The target is the DUF1039 domain-containing protein from Cupriavidus respiraculi.

Target sequence: MLDRDTRKLLAELAFAAAHHRLRKEVRTFLDVLDLLIEDVEDREATRAYLHFQLGELHEATACLPGCRPDLARTLSHMIALQRGSAPTARPIR

Starting antibody Fv, each chain numbered sequentially: VH: QVQLVQSGAEVKKPGSSVKVSCKASGGSFRRFGYSWVRQAPGQGLEWMGSIIPIKGTTNYAQKFQGRVTITADESTSTAYMELSSLRSEDTAVYYCARIEGLGFDHWGQGTLVTVSS VL: DIQMTQSPSSVSASVGDRVTITCRASQGIGLELNWYQQKPGKAPKLLIYAARILESGVPSRFSGSGSGTDFTLTISSLQPEDFATYYCQQFVNGRTFGQGTKVEIK

The predicted pose of the binder on its target:
């Protein structure tokens, strides 16, 4: 198991990669997220955010029930603004 | 705290148009989406369409495409719904609702539109 | 073009009863479903979003479950203020409502 400081640094890098929309890096972080973040609520919030930054709004939405309510509400606002009333909703896979 | 206040009841003749307003207070108007939902007497809820003012985009239910126009005026914090070519089956209460998250979290009081000969 | 079918159309229940309302989507919608409560003469009120998350201020006796095509709203112990009509709504494509389920006093 990675030590706490290493896990924290990698999680911060995951958020940075997501912010800069580094798609390959974000997918790598998604694959190993349970190694980086032990707390289920934090992990699901991070998963939602990473999917959101990839434009994967259905996948991001699916993570929300696992999040703390305040974070679920914030992420819901972000997802809603990006979905908007736009006619281009993506098919569920 | 957010309030959505709608214009008053209207009585219309078949073939005419109606435009209902929805004034938002207590928040940033352009940051939220606004939807219109109607309910005929004794019937269920029917989504008509939405607008996101910050994006300037609209999305209409297929049933209403071509008859409904949804607009927003940011300077007055007001959303509008116009329904044309009215028929008697368009008699309903018309609600505006705000999209803050993934659901409709705030609703106006409703506007009764009666279409009769 | 996603159709939402609720059952039952109505239910008669007493205060304290457990009430279960179901909603079925015509195609998979993941967790992209909301539940609303509406009392006569009033605008609807959002109860649950994303199938399972309680809206702020909603009593904990309300819960949502399910995914994909089959969803359930449960009221664990019915209170006098819960007699109302309940609607599900998908938000995958457009915002289609179910036809509603009326919860009435037995």

All structures and binding outcomes here are computed predictions, not measurements.

As a result of heavy Leu102→Ile, predicted affinity decreases. This CDR-H3 leucine rests against target Ser76, Ile79 and Ala80, and the mutant cannot be placed reliably. Isoleucine is just as large and also hydrophobic, so the patch probably selects for shape. The starting design remains the incumbent.

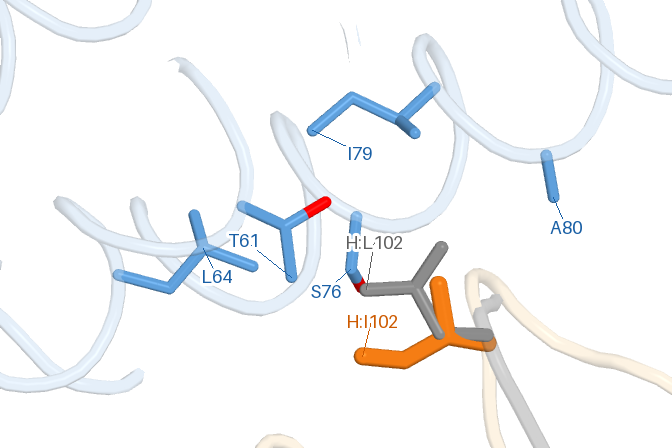
Heavy Leu102→Ile, with the old side chain gray, the new one orange, and target Thr61, Leu64, Ser76, Ile79 and Ala80 blue. In every panel, a dashed line is a polar contact in that particular model; the text follows the consensus of the predictions, so the two can differ.

With light Phe91→Leu in place, predicted binding rises. This CDR-L3 position keeps its backbone hydrogen bond to target Arg83 but gives up packing on target Thr61. Elsewhere, heavy Thr57 meets target Ser85 and heavy Gly101 gains a backbone hydrogen bond to target His77, while light Arg52 and Val92 leave target Pro65 and His58, respectively. The smaller residue may let the heavy chain settle better. This mutant becomes the incumbent.

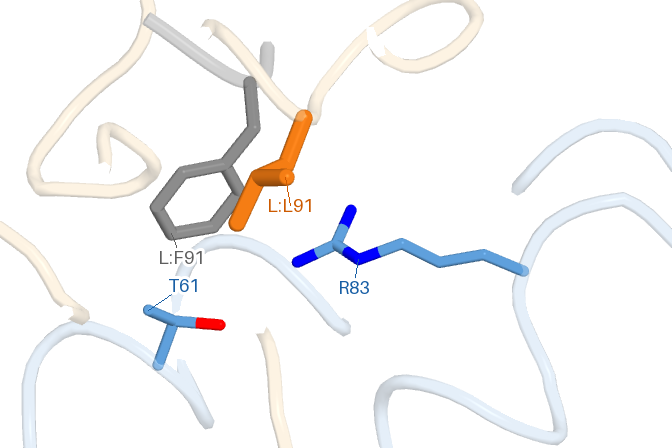
Light Phe91→Leu beside target Thr61 and Arg83.

Introduced into the binder, light Tyr49→Trp + Ile53→Leu + Arg95→Asn gives a severely compromised predicted affinity. In the incumbent, framework Tyr49 lies against target Ser76, Ile53 in CDR-L2 covers target Leu64 and Pro65, and Arg95 in CDR-L3 hydrogen-bonds to the backbone of target Ala80. No dependable pose emerges, and the loss cannot be assigned to one edit. All three are dropped.

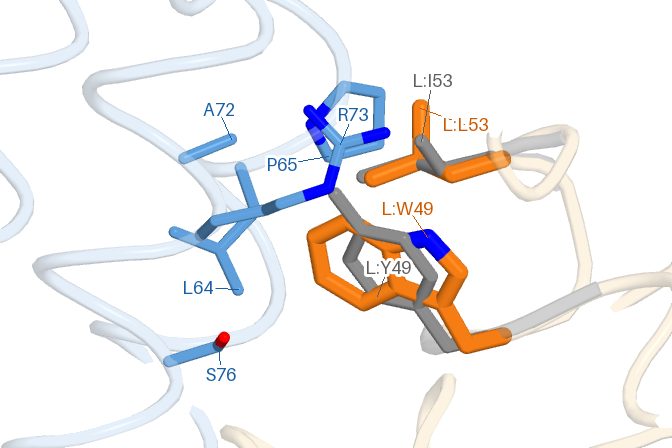
Light Tyr49→Trp + Ile53→Leu near target Leu64, Pro65 and Ser76.

Introduce light Ile53→Val and what you get is a steep decline in predicted binding. Valine is one carbon smaller and may fall short of target Leu64 and Pro65, although the mutant's placement is too uncertain to confirm this. Ile53 stays.

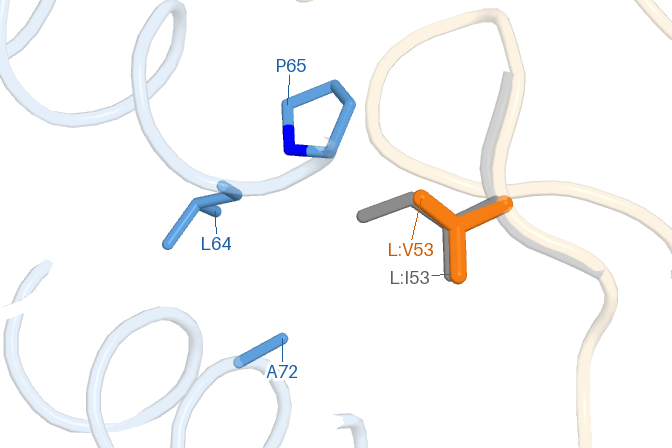
Light Ile53→Val laid onto the incumbent's pose, with target Leu64, Pro65 and Ala72.

Carrying heavy Arg31→Lys + Ile52→Arg + Gly101→Arg, the binder is predicted to interact far more weakly than the incumbent. Arg31 in CDR-H1 and Gly101 in CDR-H3 both make backbone hydrogen bonds to target His77, while Ile52 in CDR-H2 touches target Leu81. Two new arginines could crowd these sites or bury charge, but there is no trustworthy pose to check. The set is discarded.

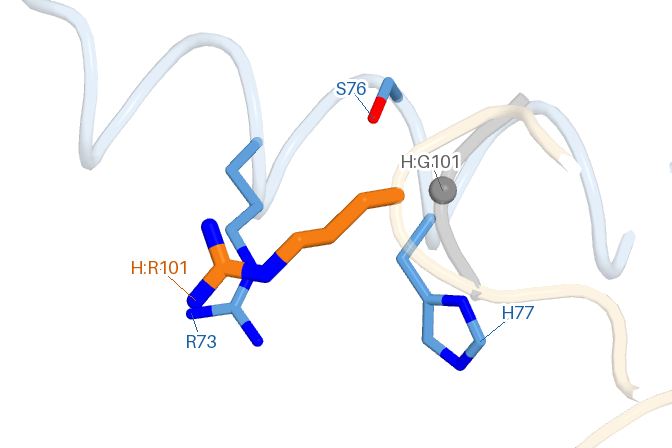
Heavy Gly101→Arg laid onto the incumbent's pose, with target Arg73, Ser76 and His77.

As a result of light Arg95→Trp, computed affinity decreases sharply. The mutant's binding mode is unresolved. A rigid indole probably cannot reproduce the flexible arginine's hydrogen bond to the backbone of target Ala80. Arg95 is retained.

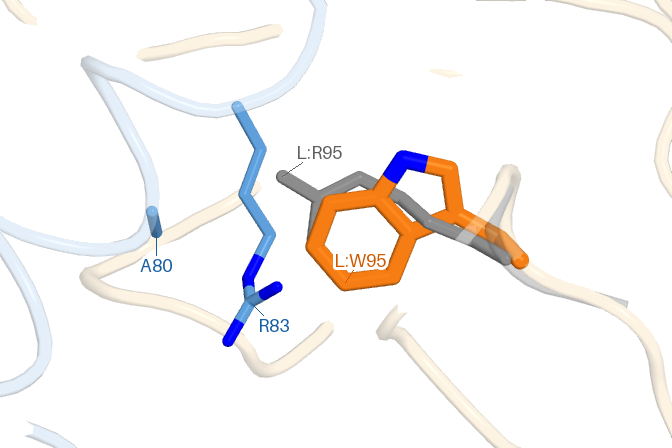
Light Arg95→Trp beside target Ala80 and Arg83.

With heavy Gly33→Leu in place, predicted binding falls a long way. This CDR-H1 glycine only grazes target Leu81, yet adding a hydrophobic side chain yields no convincing complex. There may be too little room, or the loop may need glycine's backbone freedom. The incumbent stands.

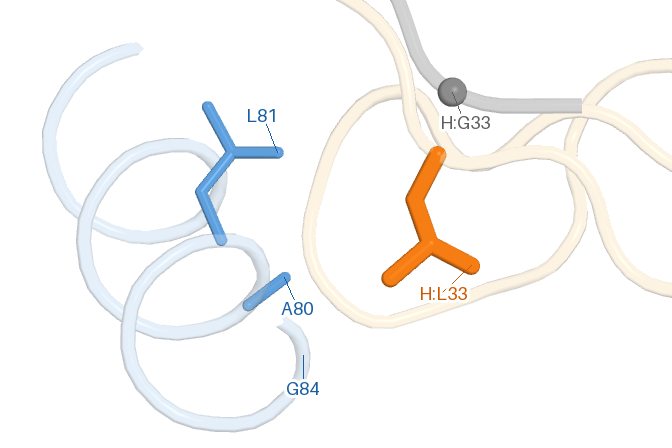
Heavy Gly33→Leu near target Ala80, Leu81 and Gly84.

Introduced into the binder, heavy Arg31→Gln gives an improved predicted affinity. The backbone hydrogen bond to target His77 persists, and light Val92 regains its packing on target His58. Glutamine adds no contact of its own, so the local contacts do not explain the gain. This mutant, which also carries light Leu91, is the new incumbent.

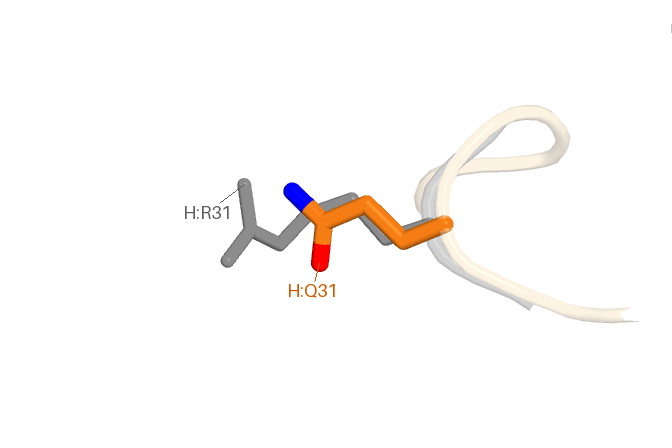
Heavy Arg31→Gln, with no target residue close enough to draw.

Introduce light Tyr49→Phe + Ala50→Gly + Glu55→Phe and the result is a large decline in modelled binding. In the incumbent, Tyr49 contacts target Ser76, Ala50 brushes target Thr61, Leu64 and Pro65, and Glu55 in CDR-L2 forms a salt bridge with target Arg73. Losing that charge pair is a plausible cause, but the edits are not separated and the mutant has no reliable pose. None is kept.

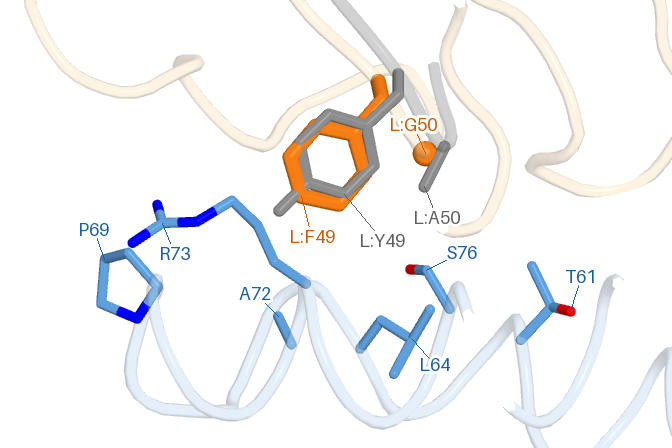
Light Tyr49→Phe + Ala50→Gly near target Thr61, Leu64, Arg73 and Ser76.

Carrying heavy Leu102→Thr, the binder forms a far weaker predicted interaction than the incumbent. No clear pose replaces the leucine's fit against target Ser76, Ile79 and Ala80. Threonine branches next to the backbone, as isoleucine does, and is also smaller and polar. Together the two mutants suggest that both leucine's shape and its hydrophobicity matter. Leu102 stays.

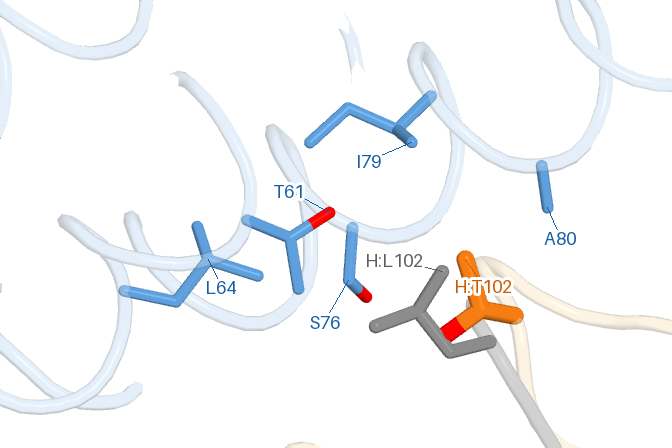
Heavy Leu102→Thr laid onto the incumbent's pose, near target Ser76, Ile79 and Ala80.

As a result of light Glu32→Ala, predicted affinity decreases greatly. This CDR-L1 glutamate hydrogen-bonds to target His58, lies against target His58 and Thr61, and forms a salt bridge with target Arg83. A methyl group can supply neither polar interaction, which likely explains why the mutant finds no settled placement. Glu32 is retained.

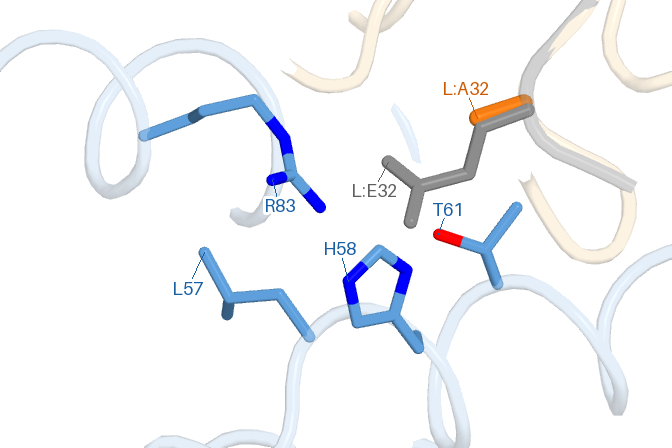
Light Glu32→Ala laid onto the incumbent's pose, near target His58, Thr61 and Arg83.

With heavy Gln31→Gly + Ile99→Phe + Glu100→Tyr in place, predicted binding falls steeply. In the incumbent, Gln31 makes its backbone hydrogen bond to target His77. In CDR-H3, Ile99 skims target His77 and Ala80, and Glu100 forms a salt bridge with target Arg73. Two adjacent new rings might distort CDR-H3, or glycine might loosen CDR-H1, but without a credible pose the cause stays open. The incumbent is unchanged.

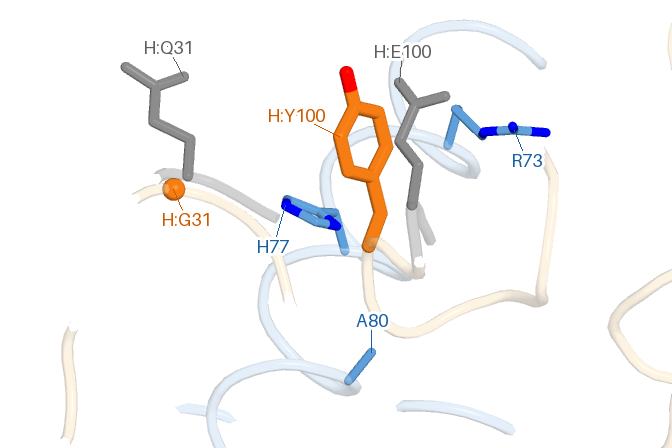
Heavy Gln31→Gly + Glu100→Tyr laid onto the incumbent's pose, with target Arg73, His77 and Ala80.

Introduced alone, heavy Ile99→Met compromises predicted affinity. Methionine makes no lasting target contact, and the surrounding interface rearranges. Heavy Phe32, Ile52 and Leu102 gain interactions with target His77, Gly84 and Ser76, respectively. However, the hydrogen bonds from heavy Gly101 to target His77 and from light Arg95 to target Ala80 disappear, as does light Tyr49's packing on target Ser76. Ile99 may therefore support the loop's shape, and it stays.

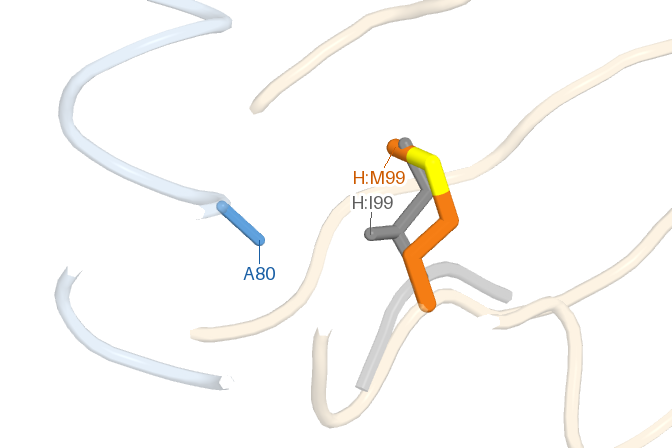
Heavy Ile99→Met beside target Ala80.

Introduce heavy Glu100→Tyr + light Leu91→Phe + light Val92→Asp and what you get is an improvement in predicted binding. Heavy Tyr100 trades the salt bridge to target Arg73 for a backbone hydrogen bond to it and packing against target Arg73 and His77. Light Leu91 by now scarcely reaches target Arg83, whereas the restored phenylalanine rests on target Thr61 and Arg83 and makes a backbone hydrogen bond to the latter. Light Asp92 replaces valine's packing on target His58 with a hydrogen bond, and adds backbone hydrogen bonds to target Arg83 and Thr88 and a salt bridge with target Arg90.

The pose shifts as well: heavy Ile52 meets target Gly84, while light Tyr49 and Arg95 lose their contacts with target Ser76 and Ala80. No edit can take sole credit. Still, Tyr100 appears earlier in a losing set and Phe91 earlier loses to leucine, so their value may depend on their neighbours. This mutant becomes the incumbent.

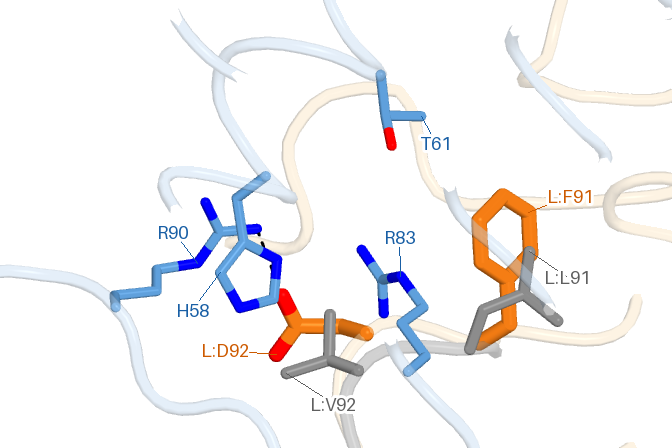
Light Leu91→Phe + Val92→Asp with target His58, Thr61, Arg83 and Arg90.

Carrying heavy Lys55→Asn, the binder forms a predicted interaction that roughly matches the incumbent's. The CDR-H2 lysine lies along target Leu81, which the shorter asparagine hardly reaches. Heavy Asn59 gains a hydrogen bond to the backbone of target Gly84, perhaps compensating. The incumbent keeps Lys55.

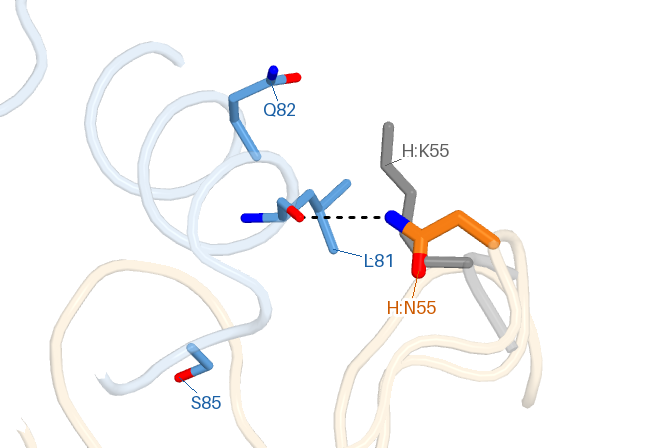
Heavy Lys55→Asn near target Leu81, Gln82 and Ser85.

After light Asp92→Ser, predicted affinity holds about level. Serine keeps the backbone hydrogen bond to target Arg83 but loses the links to target His58, Thr88 and Arg90, and heavy Ile52 leaves target Gly84. The aspartate's extra contacts, including its salt bridge, thus seem to add little on balance. The incumbent keeps Asp92.

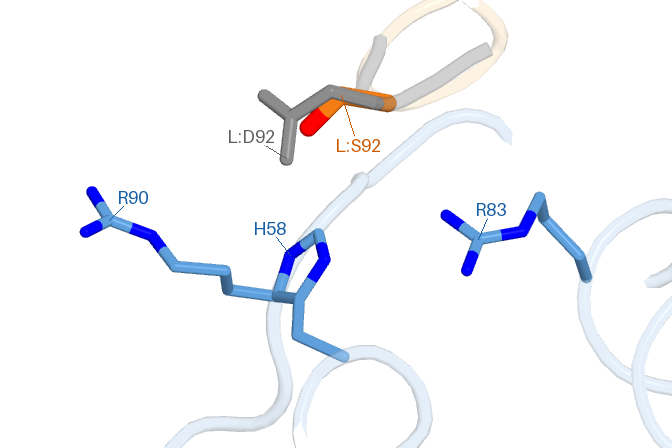
Light Asp92→Ser with target His58, Arg83 and Arg90.

The best design overall carries heavy Arg31→Gln + heavy Glu100→Tyr + light Val92→Asp, with light position 91 back at its original phenylalanine. It is predicted to bind far better than the start, and its interface is modelled with moderate confidence.

Final sequence: VH: QVQLVQSGAEVKKPGSSVKVSCKASGGSFRQFGYSWVRQAPGQGLEWMGSIIPIKGTTNYAQKFQGRVTITADESTSTAYMELSSLRSEDTAVYYCARIYGLGFDHWGQGTLVTVSS VL: DIQMTQSPSSVSASVGDRVTITCRASQGIGLELNWYQQKPGKAPKLLIYAARILESGVPSRFSGSGSGTDFTLTISSLQPEDFATYYCQQFDNGRTFGQGTKVEIK

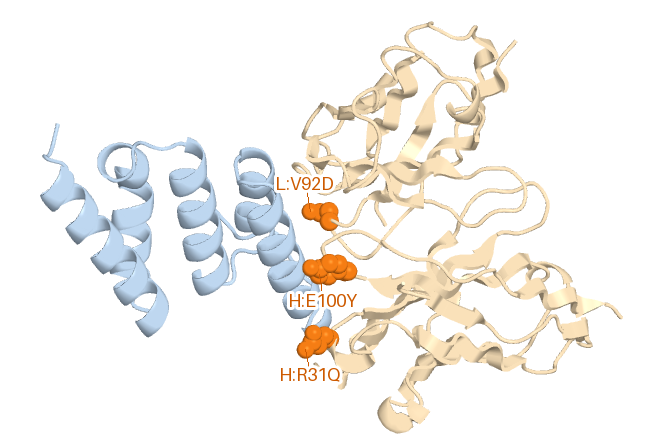
The final complex, with the target pale blue, the binder pale orange and side chains that differ from the start as orange spheres.

Against this largely helical site, the predictions favor closely fitted hydrophobic side chains flanked by polar contacts. Heavy 102 prefers leucine against target Ser76, Ile79 and Ala80. Light 53 prefers isoleucine against target Leu64 and Pro65, and light 32 prefers glutamate facing target His58 and Arg83. Light Glu55, paired with target Arg73, also looks worth keeping, though it is tested only in a group.

They also favor glutamine over arginine at heavy 31, and the combination of aromatic heavy Tyr100 and light Phe91 with a small polar residue, aspartate or serine, at light 92. Heavy 55 accepts lysine or asparagine. They argue against shortening or rebranching the side chains at heavy 102 and light 53, removing the acid at light 32, and adding bulk at heavy Gly33 or light Arg95. Heavy Ile99 is likewise best left in place, despite how little of the target it touches.